# Side-chain recognition between a minibinder and a DUF2599 domain

The target, a DUF2599 domain-containing protein from an unclassified Rathayibacter, has the sequence: MEVSVSSAGIEVIDNGDGSQTIPLSRSDGSLQVVTVIETPSAPRAYSVGVDLPAGTALSDAGNGALLAIAPDGTMALGVAPAWAYDAAGVAVPTRYEVTGSVITQVVEHDSGEYQYPITADPWLGQRLFSPMTVNRKGAFQGRAVYSGRLTAWGVAMGAGNLGYTILSTAGWEEFASSWSAVRNSRSMYQQDQCHALWGRAIIGAGIHWDLEAVRPANANWADVLSHKCNW

The starting design is an 80-residue minibinder: DAVKKFLDEVRPIAIYILAEKLDSPEEVERAFKEVFREHFRELGFSDEEIEELYEEHRESFALNIRVMYGHVRRERERFR

Computed backbone of the complex, before any changes:
Amino acid sequence: MEVSVSSAGIEVIDNGDGSQTIPLSRSDGSLQVVTVIETPSAPRAYSVGVDLPAGTALSDAGNGALLAIAPDGTMALGVAPAWAYDAAGVAVPTRYEVTGSVITQVVEHDSGEYQYPITADPWLGQRLFSPMTVNRKGAFQGRAVYSGRLTAWGVAMGAGNLGYTILSTAGWEEFASSWSAVRNSRSMYQQDQCHALWGRAIIGAGIHWDLEAVRPANANWADVLSHKCNW
Amino acid sequence: DAVKKFLDEVRPIAIYILAEKLDSPEEVERAFKEVFREHFRELGFSDEEIEELYEEHRESFALNIRVMYGHVRRERERFR
């Protein structure tokens, strides 16, 4: 296994088996561990170890994502759903297998005729939103709007069956840890939960979350649903 | 697809409500399974079809319930 640095300064690890690993740090703090599969003789399975808090394990989120929630409700680590594509952009079957703190991506590049190289990555992160901002137009905190924009990684984490759970738990904690006014507001908690439910279902409308301090709390979830998060 | 509609629209709300009311993830799962059964019976599924469908998703439901239970109970305690 040899490590080199490309002319663009990107670390490239030659695995010595017909594959390469390229760790890519992104500006939102996420990390893509790109695997480049050069030939049909390369392995199907590619492992990366991660650090997890004691007593915390990665769990399959049911949509291909992996999730570890710390005891305080923060996301210790998220891994976006597995993907792999050949040189022509054709999807290659892939999945994660987790043993303890080791993530193995299985890429079934021998299941069909694919054009090499094939690329795959685990996409790891901790932050669903960036930027997170507040607007206090003209007055005190009673009219403040607390805003967060889902990152591309955040959108990827929110996809599929467990996406609501991820957005409603870890997503809430990102807002609540940013501002004590948000953490202490039942109304903004309800607004956050509503965005998690409905924001995923409406393409293009769901990546900008606004929590409004002036909006009263609801006592009844049926009322929240009937207003589609605009009460 | 009836299954997708249930997973997207009914499951999140049912789990949240049950997690607010019940005192363990195990109790939530038992109650959620009854919500699942009632939903699909109304849609005309047989008991055998319902059990197969539930088993197909059992691990995902258990994970969702465990995570949501912890979260909901923590936030309930915060707001009393």

The site is largely helical, with loops at its margins. The binder's first helix meets target residues N161, Y164, L197 and W221, while its third runs from target L162 and T165 past W172 and Y189 to R183. All structures and binding effects here are computed, and none of these binders has been made or assayed.

Each candidate is compared with the parent sequence, the best design up to that point.

## V67I

With V67I, the modelled interaction gets stronger. Binder position 67, on the third helix, packs against target T165 both as valine and as isoleucine, and binder R11 gains contact with target Y164. Isoleucine keeps the branched, nonpolar shape and adds a carbon, which probably fills the space beside the threonine more fully. This candidate becomes the parent sequence.

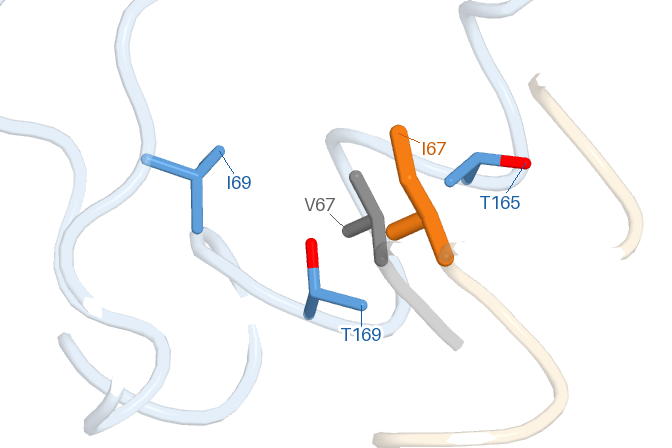
Binder mutation V67I near target I69, T165 and T169, with the old side chain gray, the new one orange and target residues blue. Throughout, dashed lines are the polar contacts of just the one model drawn; the discussion ignores those that don't recur across predictions.

## E20N/E75R

E20N/E75R weakens the modelled interaction and is set aside. On the first helix, binder E20 only grazes target W221, and asparagine makes no lasting contact. On the third, E75 lies against target W172 and Y189, whereas arginine retains only Y189. Binder Y16 also loses its hydrogen bond to that tyrosine. Reduced aromatic packing is a plausible cause, though the two mutations cannot be separated.

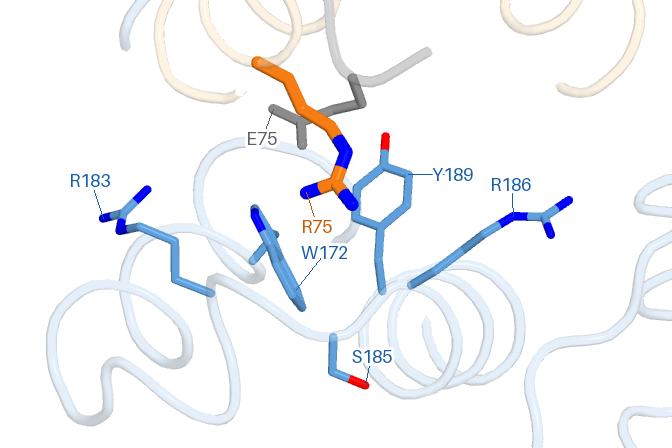
Binder mutation E75R among target W172, R183, R186 and Y189.

## M68E

M68E makes the modelled interaction much weaker. In the parent sequence, which is kept, this third-helix methionine rests on target Y164, T165 and S168. The candidate has no reliably predicted binding geometry, so its contacts cannot be read. One possibility is that trading a nonpolar side chain for a carboxylate costs too much on a helix face that already carries the acidic E75.

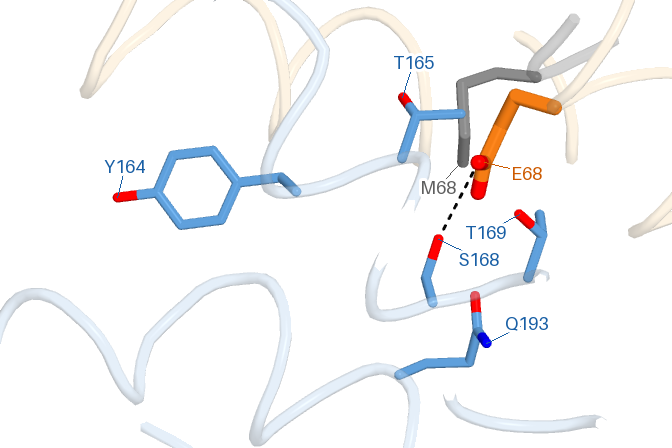
Binder mutation M68E beside target Y164, T165, S168 and T169.

## D8E/M68V

The modelled interaction is much weaker with D8E/M68V, and neither mutation is retained. On the binder's first helix, the longer E8 forms a salt bridge with target R200. V68, however, only brushes target T165, giving up methionine's packing across Y164, T165 and S168. Valine may be too short for this surface, and the new ion pair does not rescue the candidate.

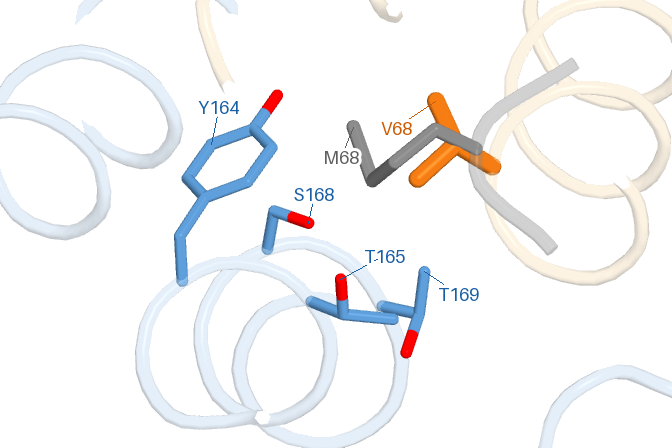
Binder mutation M68V facing target Y164, T165 and S168.

## R11K/I13L

For R11K/I13L, two conservative mutations in the first helix, the modelled interaction gets weaker. Binder K11 preserves the hydrogen bond to the backbone of target N161 and adds one to its side chain, but lacks arginine's packing on N161 and Y164. Binder L13 keeps target L225 and loses W198. The lost packing may outweigh the polar gain, and the parent sequence stands.

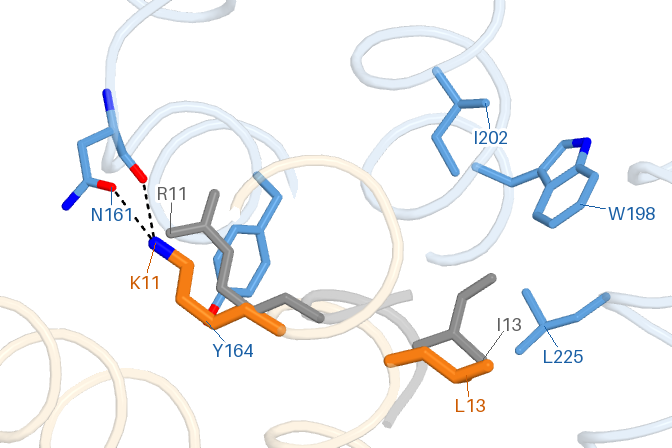
Binder mutations R11K and I13L with target N161, Y164, W198 and L225.

## S60N/R74L

S60N/R74L yields a much weaker modelled interaction and is discarded. Both third-helix positions are peripheral in the parent sequence: binder S60 skims target N161, and R74 skims the target loop at P71 and G73. The candidate cannot be placed on the target with confidence, and such light original contacts do not explain so large a loss.

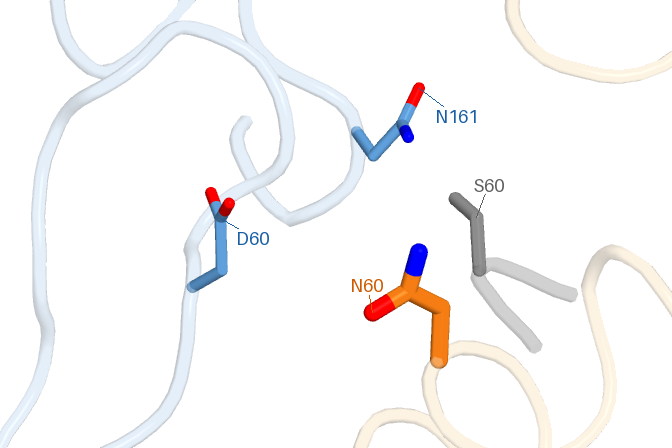
Binder mutation S60N near target D60 and N161.

## L7I/R78K

Under L7I/R78K, the modelled interaction weakens sharply, leaving the parent sequence in place. Binder position 7, on the first helix, has marginal contact with target N161 either way. Near the end of the third helix, K78 packs on target R183 as arginine does, still placing like charges together, and adds a hydrogen bond to its backbone. Binder R11 loses target Y164, but these modest shifts hardly account for the outcome.

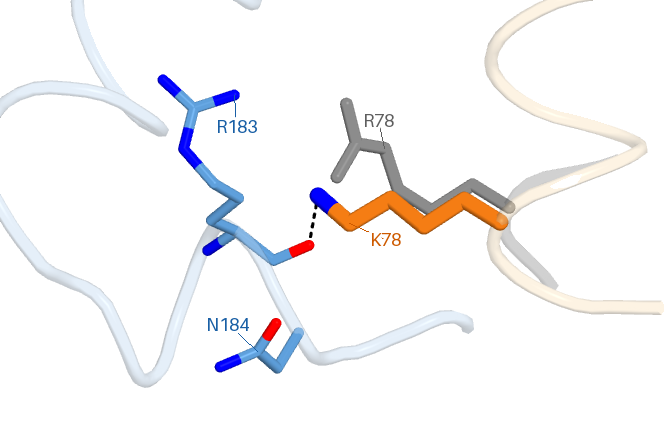
Binder mutation R78K next to target R183 and N184.

## R11M/H71N

The candidate R11M/H71N has a much weaker modelled interaction and is not kept. Binder H71, on the third helix, packs against target T169, W172 and Y189 and hydrogen bonds to Y189, Q193 and the S168 backbone. Asparagine preserves just the T169 packing and the Y189 bond. Binder M11, lacking arginine's donor groups, loses the bond to the target N161 backbone as well as the packing around it. Both helices thus give up an anchor, and either loss could matter.

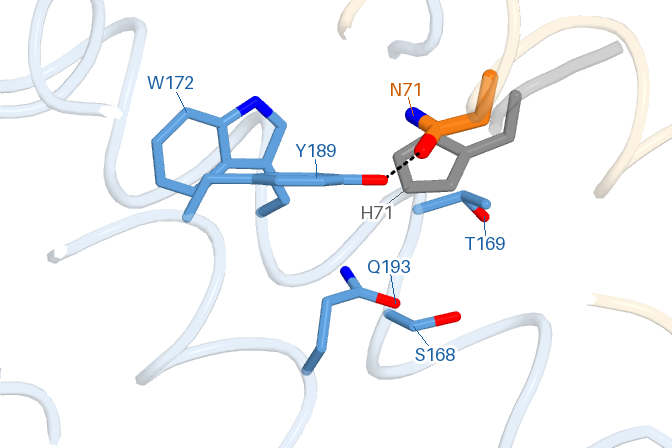
Binder mutation H71N surrounded by target S168, T169, W172, Y189 and Q193.

## D8W

D8W leaves the modelled interaction weaker, so aspartate stays. The original side chain barely reaches target L197, while tryptophan packs on target R200 and A201. Further along the first helix, however, binder R11, I13 and Y16 lose contact with target Y164, W198 and Q193, respectively. The bulky ring seems to gain its own contacts by disturbing those of its neighbours.

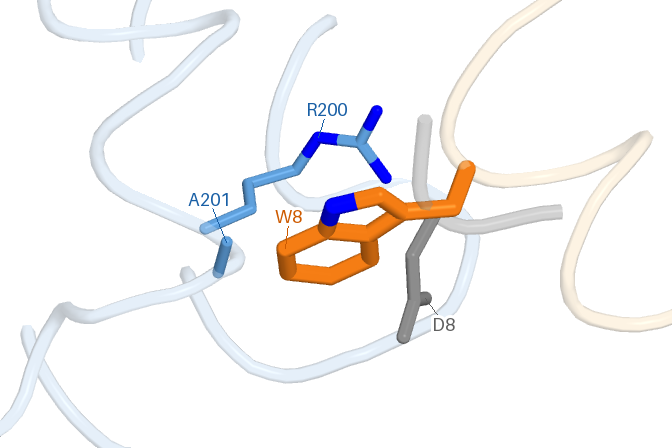
Binder mutation D8W against target R200 and A201.

## M68E/E75M

Combining M68E with E75M makes the modelled interaction stronger. Binder E68 packs on target Y164 and T165 and hydrogen bonds to T165, while M75 takes over the packing on target W172 and Y189. Binder R11 and I13 lose some contacts, and I67 gains target T169.

Since M68E alone is strongly unfavorable in the same parent sequence, E75M accounts for the reversal. Methionine probably suits the aromatic rings better, and it removes a negative charge that lies near target E173 in the starting design. Whether E68 itself helps is unresolved. Both mutations are carried forward.

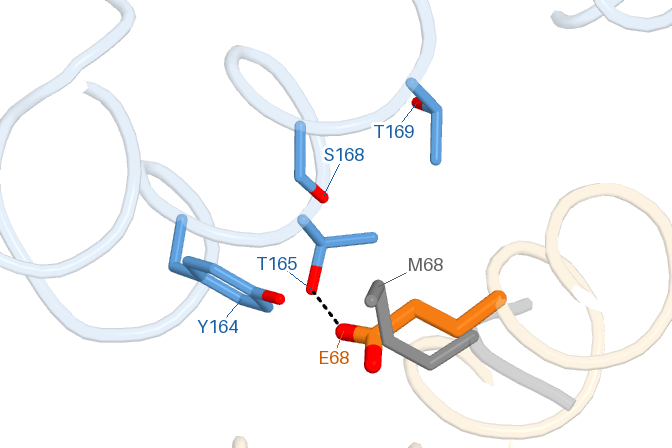
Binder mutation M68E alongside target Y164, T165, S168 and T169.

## I13L/R66K

I13L/R66K greatly weakens the modelled interaction and is dropped. Binder position 13 packs on target L225 with either side chain, and position 66, on the third helix, has no persistent target contact. Binder E68 loses target Y164, while R11 regains its bond to the target N161 backbone. The contacts offer no clear reason for a decline this large.

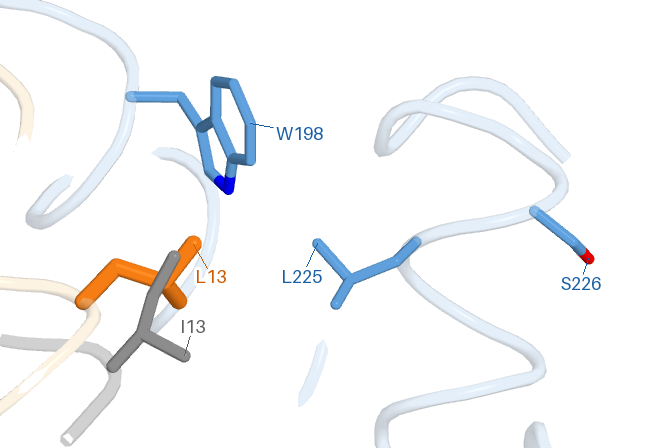
Binder mutation I13L near target W198, L225 and S226.

## Y16F/N64L

With Y16F/N64L, the modelled interaction becomes much weaker. On the first helix, binder F16 lacks tyrosine's hydroxyl and keeps target W221, but exchanges L225 for Q193 and L197. On the third, L64 packs on target L162 and T165 yet cannot form asparagine's hydrogen bond to T165. Neighbouring binder residues P12, I13 and E68 lose packing too. One or both positions may need a polar group, and the parent sequence is unchanged.

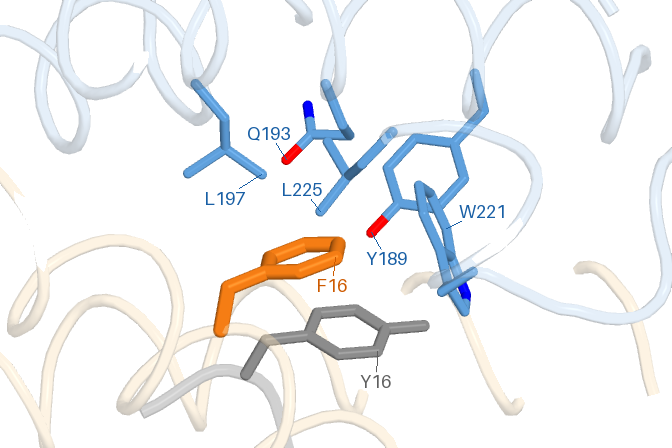
Binder mutation Y16F among target Q193, L197, W221 and L225.

## E59K/N64S

A stronger modelled interaction follows from E59K/N64S. Both positions lie on the binder's third helix. E59 has no stable target contact, whereas K59 lightly touches target D60, putting a complementary charge near that acid. Binder S64 packs on target T165 in place of asparagine's hydrogen bond, while remaining small and polar. Either mutation could be responsible, and both enter the parent sequence.

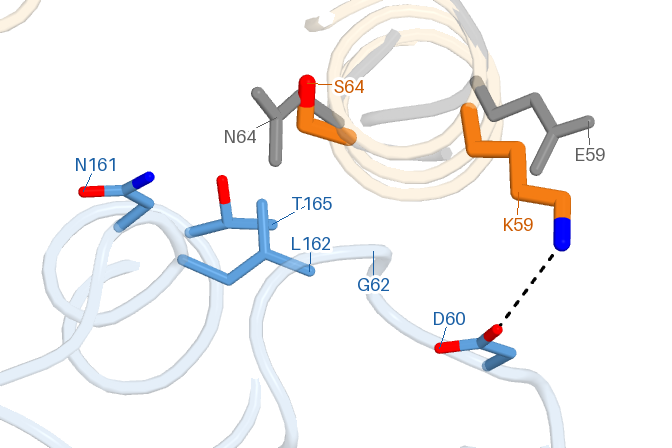
Binder mutations E59K and N64S with target D60, N161, L162 and T165.

## I13L/R78Q

I13L/R78Q leaves the modelled interaction essentially unchanged. Binder L13 adds target W221 to its contact with L225. Binder Q78 replaces packing on target R183 with a backbone hydrogen bond and removes the pairing of positive charges. These changes may be minor or may cancel, and the parent sequence is retained. The result also suggests that leucine at 13 is not always costly.

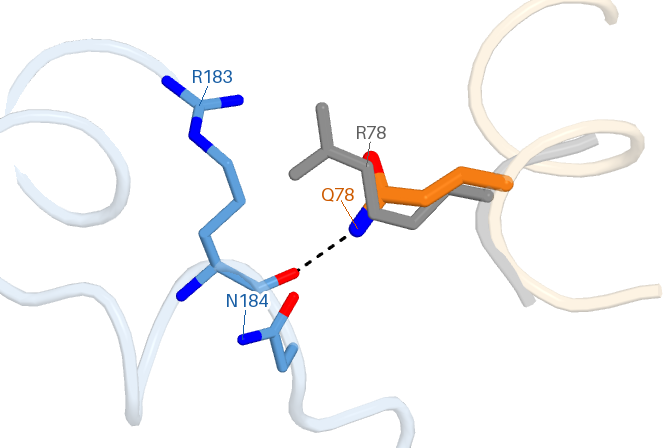
Binder mutation R78Q beside target R183 and N184.

## M75Y/F79S

The modelled interaction turns much weaker with M75Y/F79S, which is not adopted. In the parent sequence, binder M75 covers target W172 and Y189, and F79, at the end of the third helix, spreads across target N184, S185, R186 and Y189. No dependable binding arrangement emerges for the candidate. Serine cannot replace the broad phenyl ring, and tyrosine may crowd position 75, but both explanations are inferences.

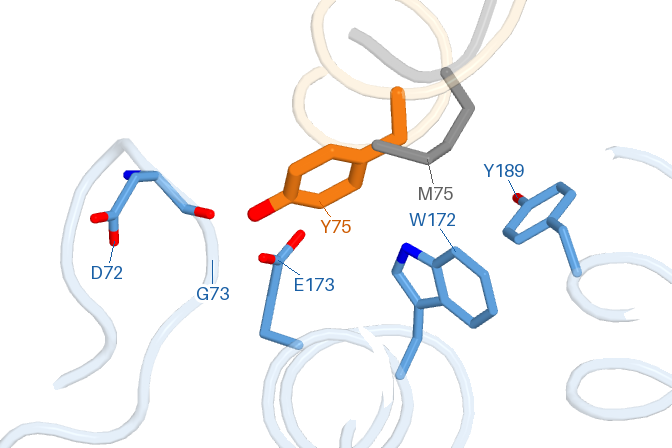
Binder mutation M75Y near target W172, E173 and Y189, with the variant laid onto the earlier design's pose.

## L7R/I65V

L7R/I65V strengthens the modelled interaction and gives the new parent sequence. Binder R7 keeps leucine's packing on target N161 and adds a hydrogen bond, pairing a long donor side chain with a polar amide. Position 65, on the third helix, makes no regular target contact before or after. The new bond is the more visible explanation, though an indirect effect of V65 cannot be excluded.

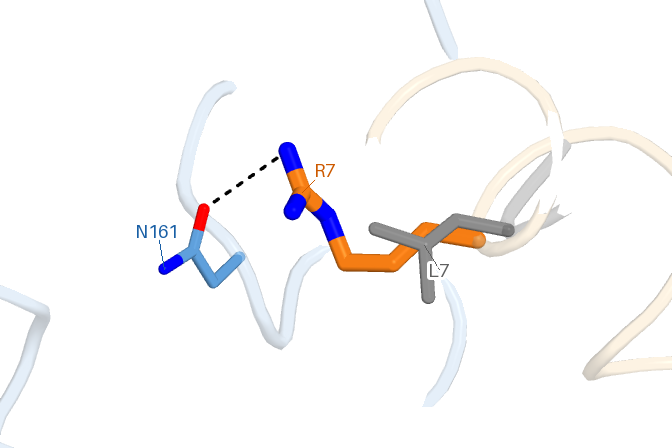
Binder mutation L7R at target N161.

## D8H/E9P

For D8H/E9P, the modelled interaction is much weaker, and the parent sequence holds. By this stage binder D8 forms a salt bridge with target R200, which histidine gives up to pack on target L197. Position 9 makes no steady contact, but proline lacks a backbone hydrogen-bond donor and may distort the first helix. Consistent with a shifted fit, binder R7 and H71 lose their bonds to target N161 and the S168 backbone, although other contacts form.

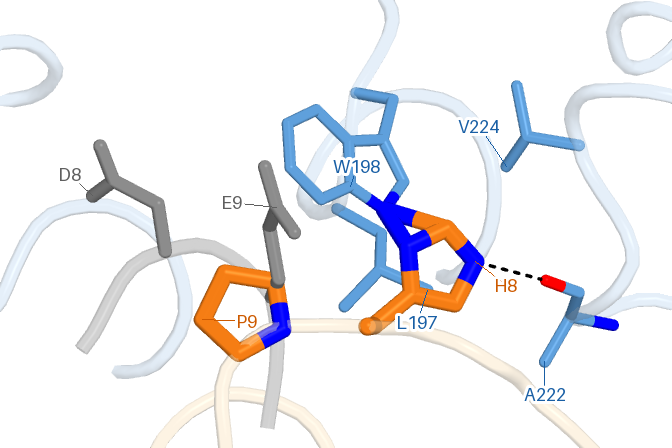
Binder mutations D8H and E9P with target L197, W198, A222 and V224, the old binder laid onto the new pose.

## The resulting design

The best design carries L7R/E59K/N64S/I65V/V67I/M68E/E75M. Its modelled interaction is much stronger than that of the starting design, and its interface is predicted with confidence.

Its sequence is: DAVKKFRDEVRPIAIYILAEKLDSPEEVERAFKEVFREHFRELGFSDEEIEELYEEHRKSFALSVRIEYGHVRRMRERFR

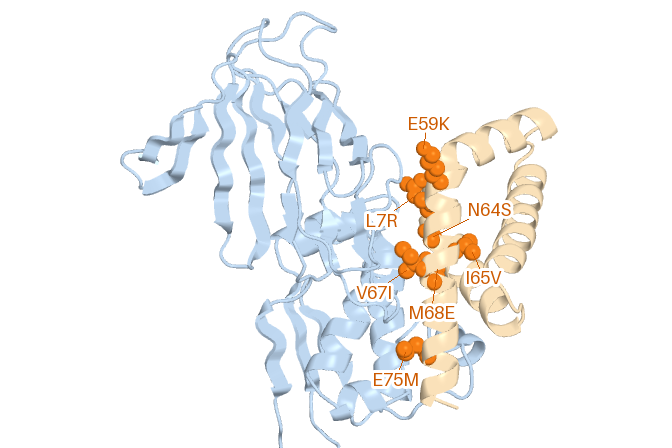
The whole final complex, with the target pale blue, the binder pale orange and side chains that differ from the start as orange spheres.

## What the target asks of a binder

The predictions favor a third helix that covers the target's aromatic patch at W172 and Y189. Binder H71 supplies a ring that both packs and hydrogen bonds, M75 a flexible nonpolar chain, and F79 a broad aromatic surface. Around target T165, they favor isoleucine at binder position 67, a small polar residue at 64 and a side chain with reach at 68, where glutamate is tolerated in the company of M75.

On the first helix, the favored pattern places binder R7 and R11 at target N161 and an acidic D8 opposite target R200. Binder P12, I13 and Y16 pack on target Y164, L197, L225 and W221. Many of these preferences rest on paired mutations and remain tentative.

The predictions argue against acids at both binder positions 68 and 75, tryptophan at 8, proline at 9, and shrinking the side chains at 68, 71 or 79. An added salt bridge or hydrogen bond is no assurance of stronger predicted binding when nearby packing is lost.